# Minibinder variants against a BlaI family repressor

The target is a BlaI family transcriptional regulator (penicillinase repressor) from Eubacteriales.

Target sequence: MRLSDSEWKIADCLWKNESMTITELTHELSPDTGWSKNTIITLLKRMIDKGAVTYVQEDRAKRFCPVIDRTEAELEETTSFLDKVYKGNIGLMISNLIGSEQLTEEQLEELRKIIKEG

Starting binder sequence: SEAREAARALRRLLESDPSEERAALEEFASKSPLAREVARGYRGLSYRHRRNFNFLMRIFYEVLGEERPALFLRVARRLVRILAAA

The predicted pose of the binder on its target:
């Protein structure tokens, strides 16, 4: 599951604050985005449908919470990048970014393991 | 060294909250001509591509950042260029 640019901005707010109401999200995001409450509601519905966000009822308002964590979302986005640019070949990505003659085999293997196991 | 200071400043950007990103990016850009180039490219990335950059560069920092800071910065330059073209 991947987040759009707009959905990422909401997710970052939720990861920072653990949970937020629509009013809190609007206050946090409106200065930089100009989004209305209706835009926030639409994005939250899409994120709930994807399984990225949930909510609990707190007296007078729903509080929205992230379901996936930041690392999981980042890994899914990085996997999509690898697939599109390097056809899923982690070794090719590392070789392209580093230059083959500049790392020890130990450093190369460490990078491969960290990226694979993410 | 200049490279080490720039690499550490980039690390601070990679770990910053989105609300602190602008300030961290300006601090990083001030460290060297290479850092300024990387920062310019970073500003042009979509939000999603900045998240890709940050995630991968945090991994590269753990392996290269202190031992090979100049290489770490060149990796950052290459990655930002690839993301900008994607």
């Amino acid at each position: 599951m991947r987040l759009s640019d707009s959905e990422w901005k909401i997710a970052d707010c939720l990861w920072k604050n653990e949970s937020m109401t629509i009013t809190e999200l609007t206050h946090e995001l409106s200065p930089d985005t100009g989004w209305s409450k209706n835009t926030i509601i639409t994005l939250l519905k899409r994120m709930i449908d994807k399984g990225a966000v949930t909510y609990v009822q707190e007296d007078r308002a729903k509080r929205f919470c992230p379901v996936i964590d930041r690392t999981e979302a980042e890994l899914e986005e990085t996997t999509s990048f690898l697939d599109k640019v390097y056809k899923g070949n982690i070794g090719l990505m590392i070789s392209n970014l580093i230059g083959s003659e500049q790392l020890t085999e130990e450093q190369l293997e460490e990078l491969r393991k960290i990226i694979k196991e993410g | 060294s200049e490279a080490r200071e720039a690499a550490r400043a980039l690390r601070r950007l990679l770990e910053s909250d989105p609300s602190e990103e602008r300030a961290a990016l300006e601090e990083f850009a001030s460290k060297s001509p290479l850092a300024r180039e990387v920062a310019r490219g970073y500003r042009g990335l979509s939000y999603r591509h900045r998240r890709n950059f940050n995630f991968l560069m945090r991994i590269f920092y753990e392996v290269l950042g202190e031992e090979r800071p100049a290489l770490f910065l060149r990796v950052a330059r290459r990655l930002v260029r690839i993301l900008a073209a994607a």

All structures and binding effects here are computed predictions, and experiments might show something different.

## 1. E20N

Swapping E20 for asparagine in binder helix 2 leaves predicted binding essentially unchanged. Neither side chain keeps a contact with the target, so the charge here probably matters little. The parent, meaning the best design so far, remains the starting sequence.

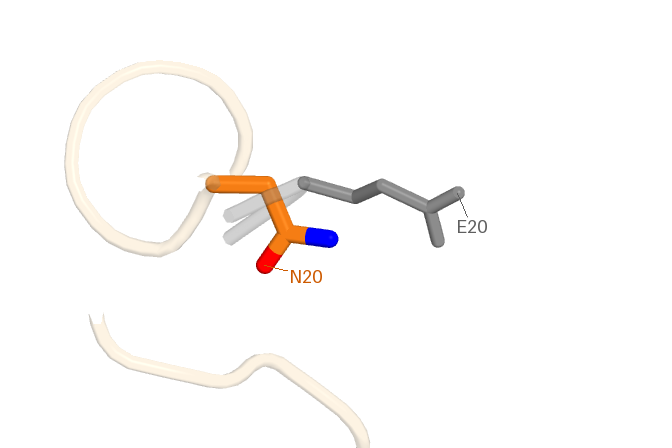
E20N, with the old side chain gray and the new one orange; target residues, otherwise blue, are too distant to appear. Only one of the repeated predictions is pictured each time, with dashes for its possible hydrogen bonds; the description keeps to bonds found in a majority of the models.

## 2. L79I

L79I, in helix 5, is expected to reduce affinity sharply. The parent's leucine rests against target F81 and L97, whereas the variant cannot be placed reliably on the target. Isoleucine is just as hydrophobic but branches closer to the backbone, which suggests a problem of shape or helix stability. The swap is dropped.

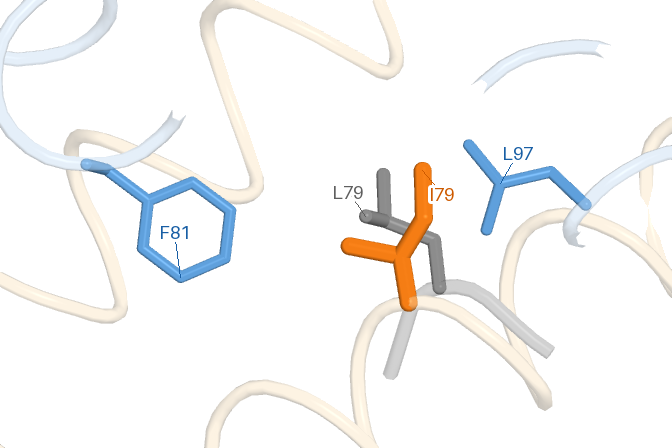
L79I beside target F81 and L97.

## 3. L56E and L83I

With L56E in helix 4 and L83I in helix 5, the variant underperforms badly in silico. Binder residue 56 still meets target T78 and F81 but loses M93, while residue 83 stays against F81. A carboxylate in this largely nonpolar patch is the likelier cause, though the pair cannot be separated. Both leucines stay.

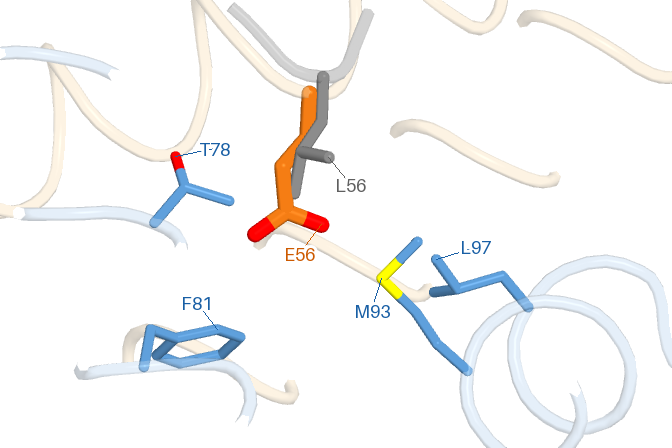
L56E among target T78, F81, M93 and L97.

## 4. Y47F and E62A

The helix 4 swaps Y47F and E62A are together expected to hurt, and neither is kept. Phenylalanine still lies against target D5, W8 and K9, but lacks the hydroxyl that hydrogen-bonds to D12. Binder E62 only grazes target I114, and alanine has no lasting contact. The missing hydrogen bond is plausibly the greater loss.

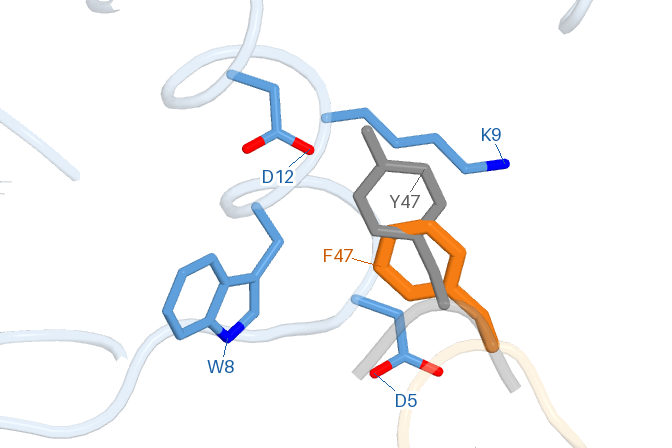
Y47F with target D5, W8, K9 and D12.

## 5. L79D

With L79D, predicted binding is greatly reduced. No dependable bound arrangement emerges, so there are no new contacts to compare. A short, charged aspartate is presumably a poor substitute for leucine against the nonpolar target residues F81 and L97. The parent keeps L79.

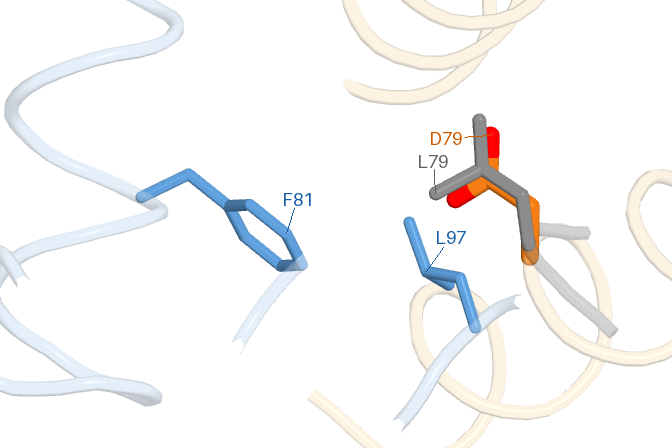
L79D next to target F81 and L97.

## 6. Y47K

Y47K underperforms the parent in silico and is discarded. The binder gives up the tyrosine's contacts with target D5, W8, K9 and D12, and the lysine sits near the like charge of K9. Binder R48 also loses its salt bridge to target D5. New bridges from binder R51 to target D5 and E77 apparently do not compensate.

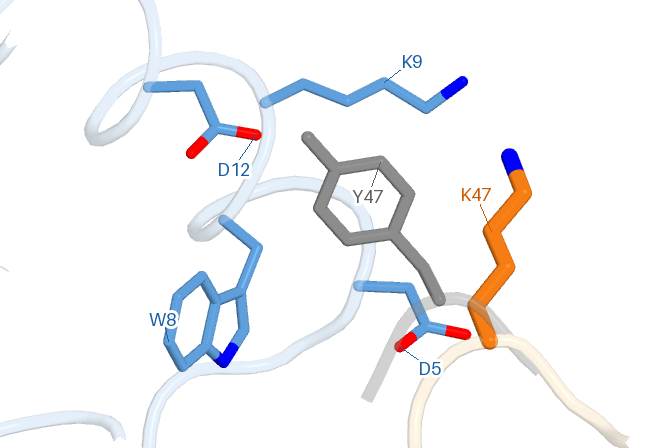
Y47K near target D5, W8, K9 and D12.

## 7. R48I and N52S

Combining R48I and N52S in helix 4 is expected to reduce affinity. Isoleucine still touches target W8 and E77 but cannot form the arginine's salt bridges to D5 and E77. Serine only brushes target E77 and T78, losing the asparagine's hydrogen bond to the T78 backbone. Either loss could matter, and the parent stands.

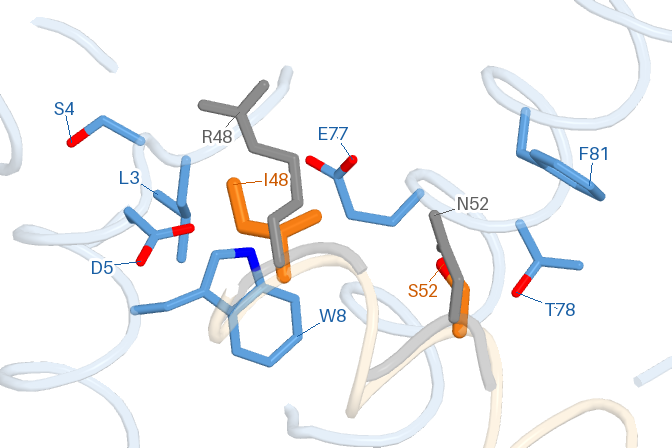
R48I and N52S with target residues including D5, W8, E77 and T78.

## 8. R58L

Predicted binding is reduced by R58L, in helix 4. The arginine forms a salt bridge with target E74, while leucine finds no steady partner. This part of the interface seems to need a long, positive side chain more than extra hydrophobic surface, and R58 is retained.

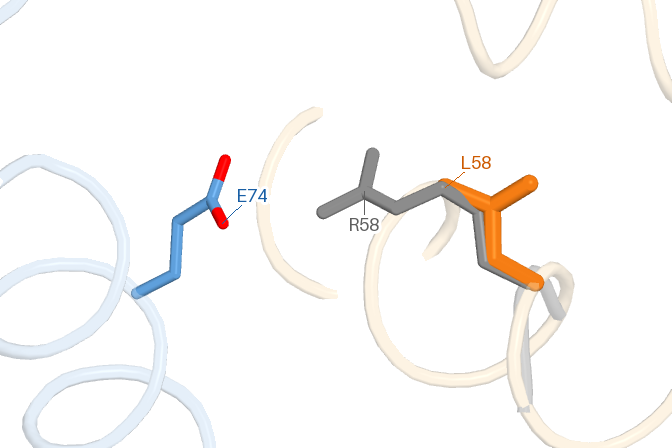
R58L opposite target E74.

## 9. L56F

L56F is expected to hurt and is not carried forward. Phenylalanine reaches the same target residues as leucine: T78, F81 and M93. Nearby, however, binder N52 shifts from target E77 to F81, and binder F55 loses target E74. The larger ring may be displacing its neighbours without gaining a partner of its own.

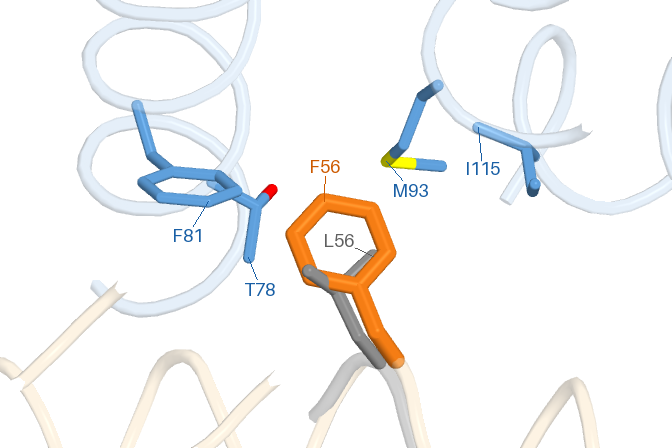
L56F amid target T78, F81, M93 and I115.

## 10. F60L and L79A

The variant with F60L in helix 4 and L79A in helix 5 falls far below the parent in silico. The original side chains together cover target F81, L97, I98 and L111; after the swaps, the binder has no reliable placement. Shrinking both probably hollows out the hydrophobic interface, though their shares are unknown. Neither swap is kept.

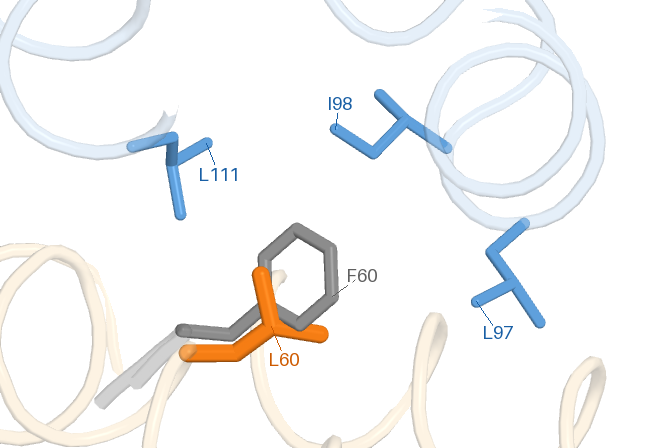
F60L with target L97, I98 and L111.

## 11. P18K and F60H

P18K in helix 2, paired with F60H, is expected to reduce affinity severely. In the parent, P18 touches target D12 and F60 nestles against target L97, I98 and L111. The variant's binding mode is too uncertain to read. Polar histidine may suit that aliphatic patch poorly, or losing proline may alter the start of helix 2. The parent stays.

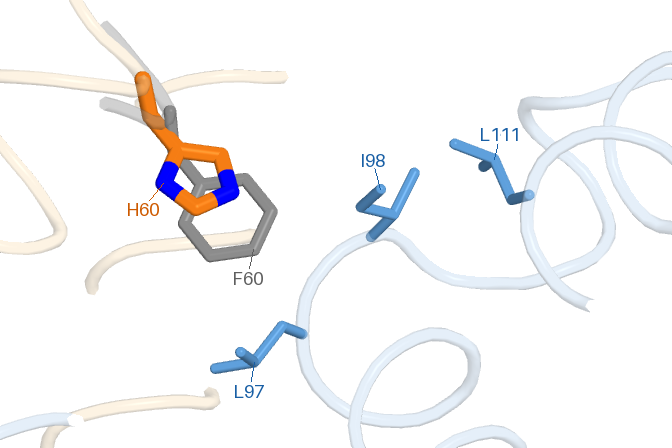
F60H facing target L97, I98 and L111.

## 12. N52L

N52L is expected to enhance affinity, and this variant becomes the parent. Asparagine touches target E77 and hydrogen-bonds to the T78 backbone; leucine trades that bond for packing across E77, T78 and F81. Binder F55 and L56 lose their contacts with target T78, but extending nonpolar cover toward F81 appears to be worth more.

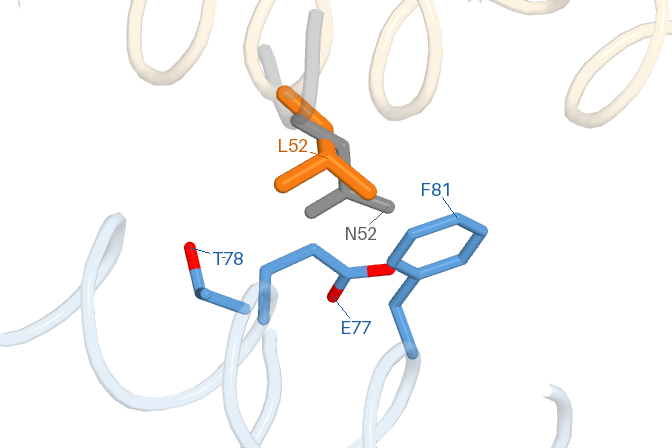
N52L alongside target E77, T78 and F81.

## 13. E15Y and E62R

Adding E15Y in helix 1 and E62R in helix 4 improves predicted binding. Arginine lies against target I114, which glutamate only skims, and binder E67 gains a hydrogen bond to target Q107. Residue 15 has no steady target contact in either form. Removing two negative charges may also help against an acidic surface, but neither swap can be credited alone. Both join N52L in the parent.

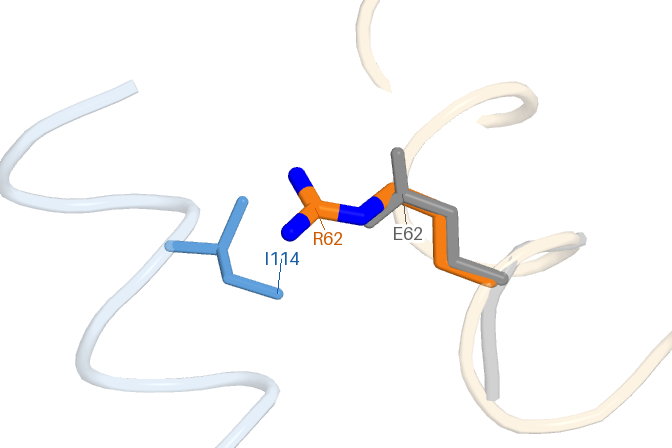
E62R beside target I114.

## 14. R78E

R78E, in helix 5, underperforms the updated parent in silico. Arginine donates hydrogen bonds to the backbone of target L97 and I98, probably capping the end of that helix. Glutamate still touches L97 but cannot donate those bonds, and binder L79 also slips off target F81. The arginine stays.

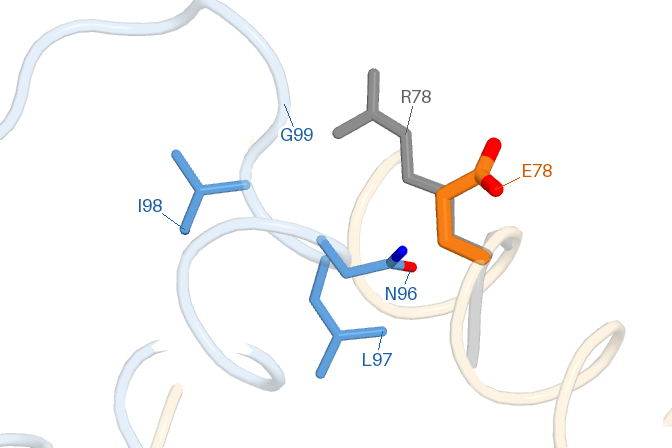
R78E with target N96, L97, I98 and G99.

## 15. F60W and R68D

Together, F60W and the loop swap R68D are expected to hurt. Tryptophan adds target I94 and L103 to the phenylalanine's partners, but binder I59 loses target I115 and binder V75 loses target I98. Aspartate forfeits the arginine's salt bridge to target E101 and hydrogen bond to the Q102 backbone. Crowding, the lost polar contacts or both could be responsible, and the pair is dropped.

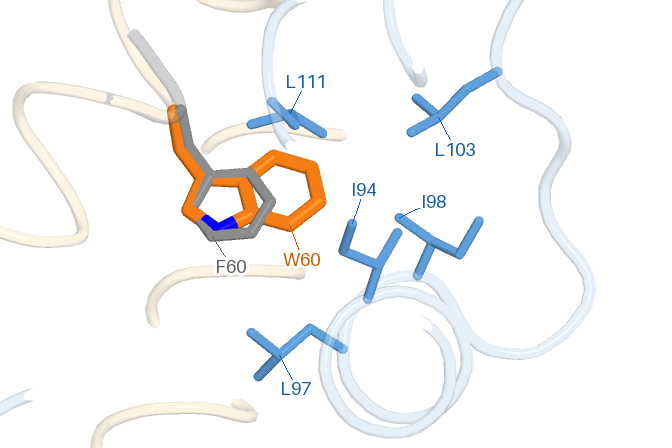
F60W among target I94, L97, I98, L103 and L111.

## 16. R62A and R74K

With R62A in helix 4 and R74K in helix 5, predicted binding is about the same, so the parent is retained. Lysine preserves the salt bridge to target E101, while alanine loses the contact with target I114. Unless the swaps offset each other, this suggests that the packing of binder R62 contributes little.

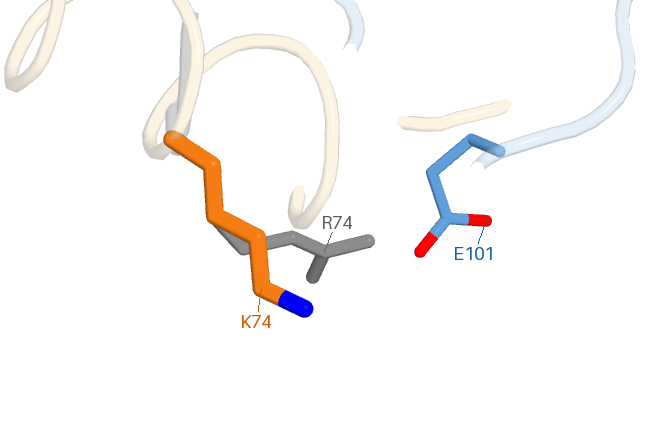
R74K next to target E101.

## 17. R11A

R11A, in helix 1, is expected to have little effect on affinity. Neither arginine nor alanine holds a contact with the target, and the other contacts are undisturbed, as would fit a position outside the interface. The swap is not adopted.

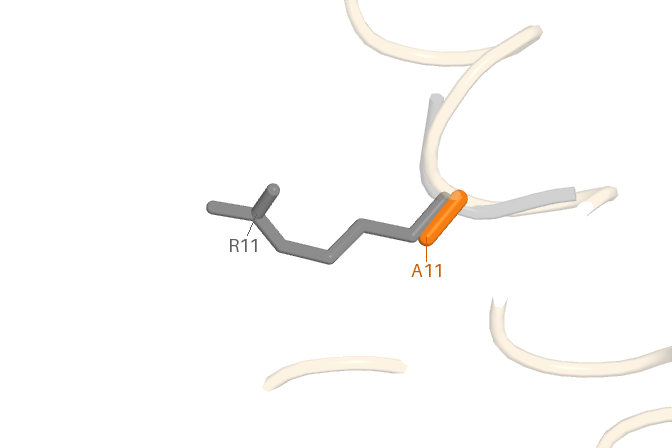
R11A, with no target residue near enough to show.

## 18. Y47V and L56I

Predicted binding drops steeply when Y47V is combined with L56I. Valine still touches target D5, W8 and K9 but no longer reaches D12, and binder R48 loses its salt bridge to D5. Isoleucine keeps target F81 and adds T78. Besides the lost polar contacts, two β-branched residues may strain helix 4. Neither swap is kept.

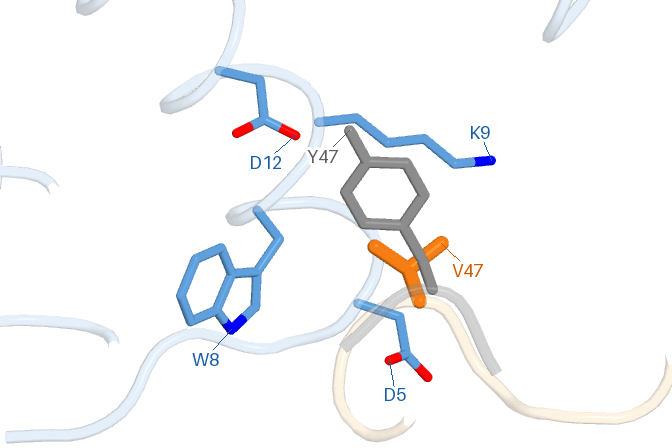
Y47V with target D5, W8, K9 and D12.

## Final design

The best design carries E15Y, N52L and E62R. It far outperforms the starting binder in silico, and its interface is modelled with confidence.

Final binder sequence: SEAREAARALRRLLYSDPSEERAALEEFASKSPLAREVARGYRGLSYRHRRLFNFLMRIFYRVLGEERPALFLRVARRLVRILAAA

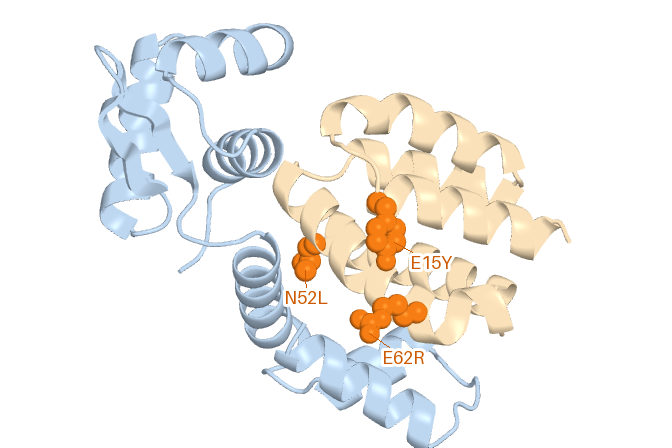
The final complex, with the target pale blue, the binder pale orange, and the E15Y, N52L and E62R side chains as orange spheres.

## What this target wants from a binder

The predictions favor a hydrophobic centre on binder helices 4 and 5. Leucines at 52, 56 and 79 gather around target F81, and phenylalanine at 60 covers target L97, I98 and L111. Shape seems to count as well as hydrophobicity, since isoleucine at 79 and phenylalanine at 56 each reduce predicted binding.

Around that centre, the models favor hydrogen-bond donors and positive charges. Binder Y47 packs beside target W8 and bonds to D12. Binder R48 pairs with target D5 and E77, R58 with target E74, and R78 with the target backbone at L97 and I98. Basic residues at binder positions 68 and 74 meet target E101. The evidence for 48, 60, 68 and 74 comes only from paired swaps.

Binder positions 11 and 20 look tolerant, and 62 may be too. The predictions argue against acidic or β-branched residues at 79 and probably 56, against replacing Y47, and against removing the arginines that hold the edges of the interface.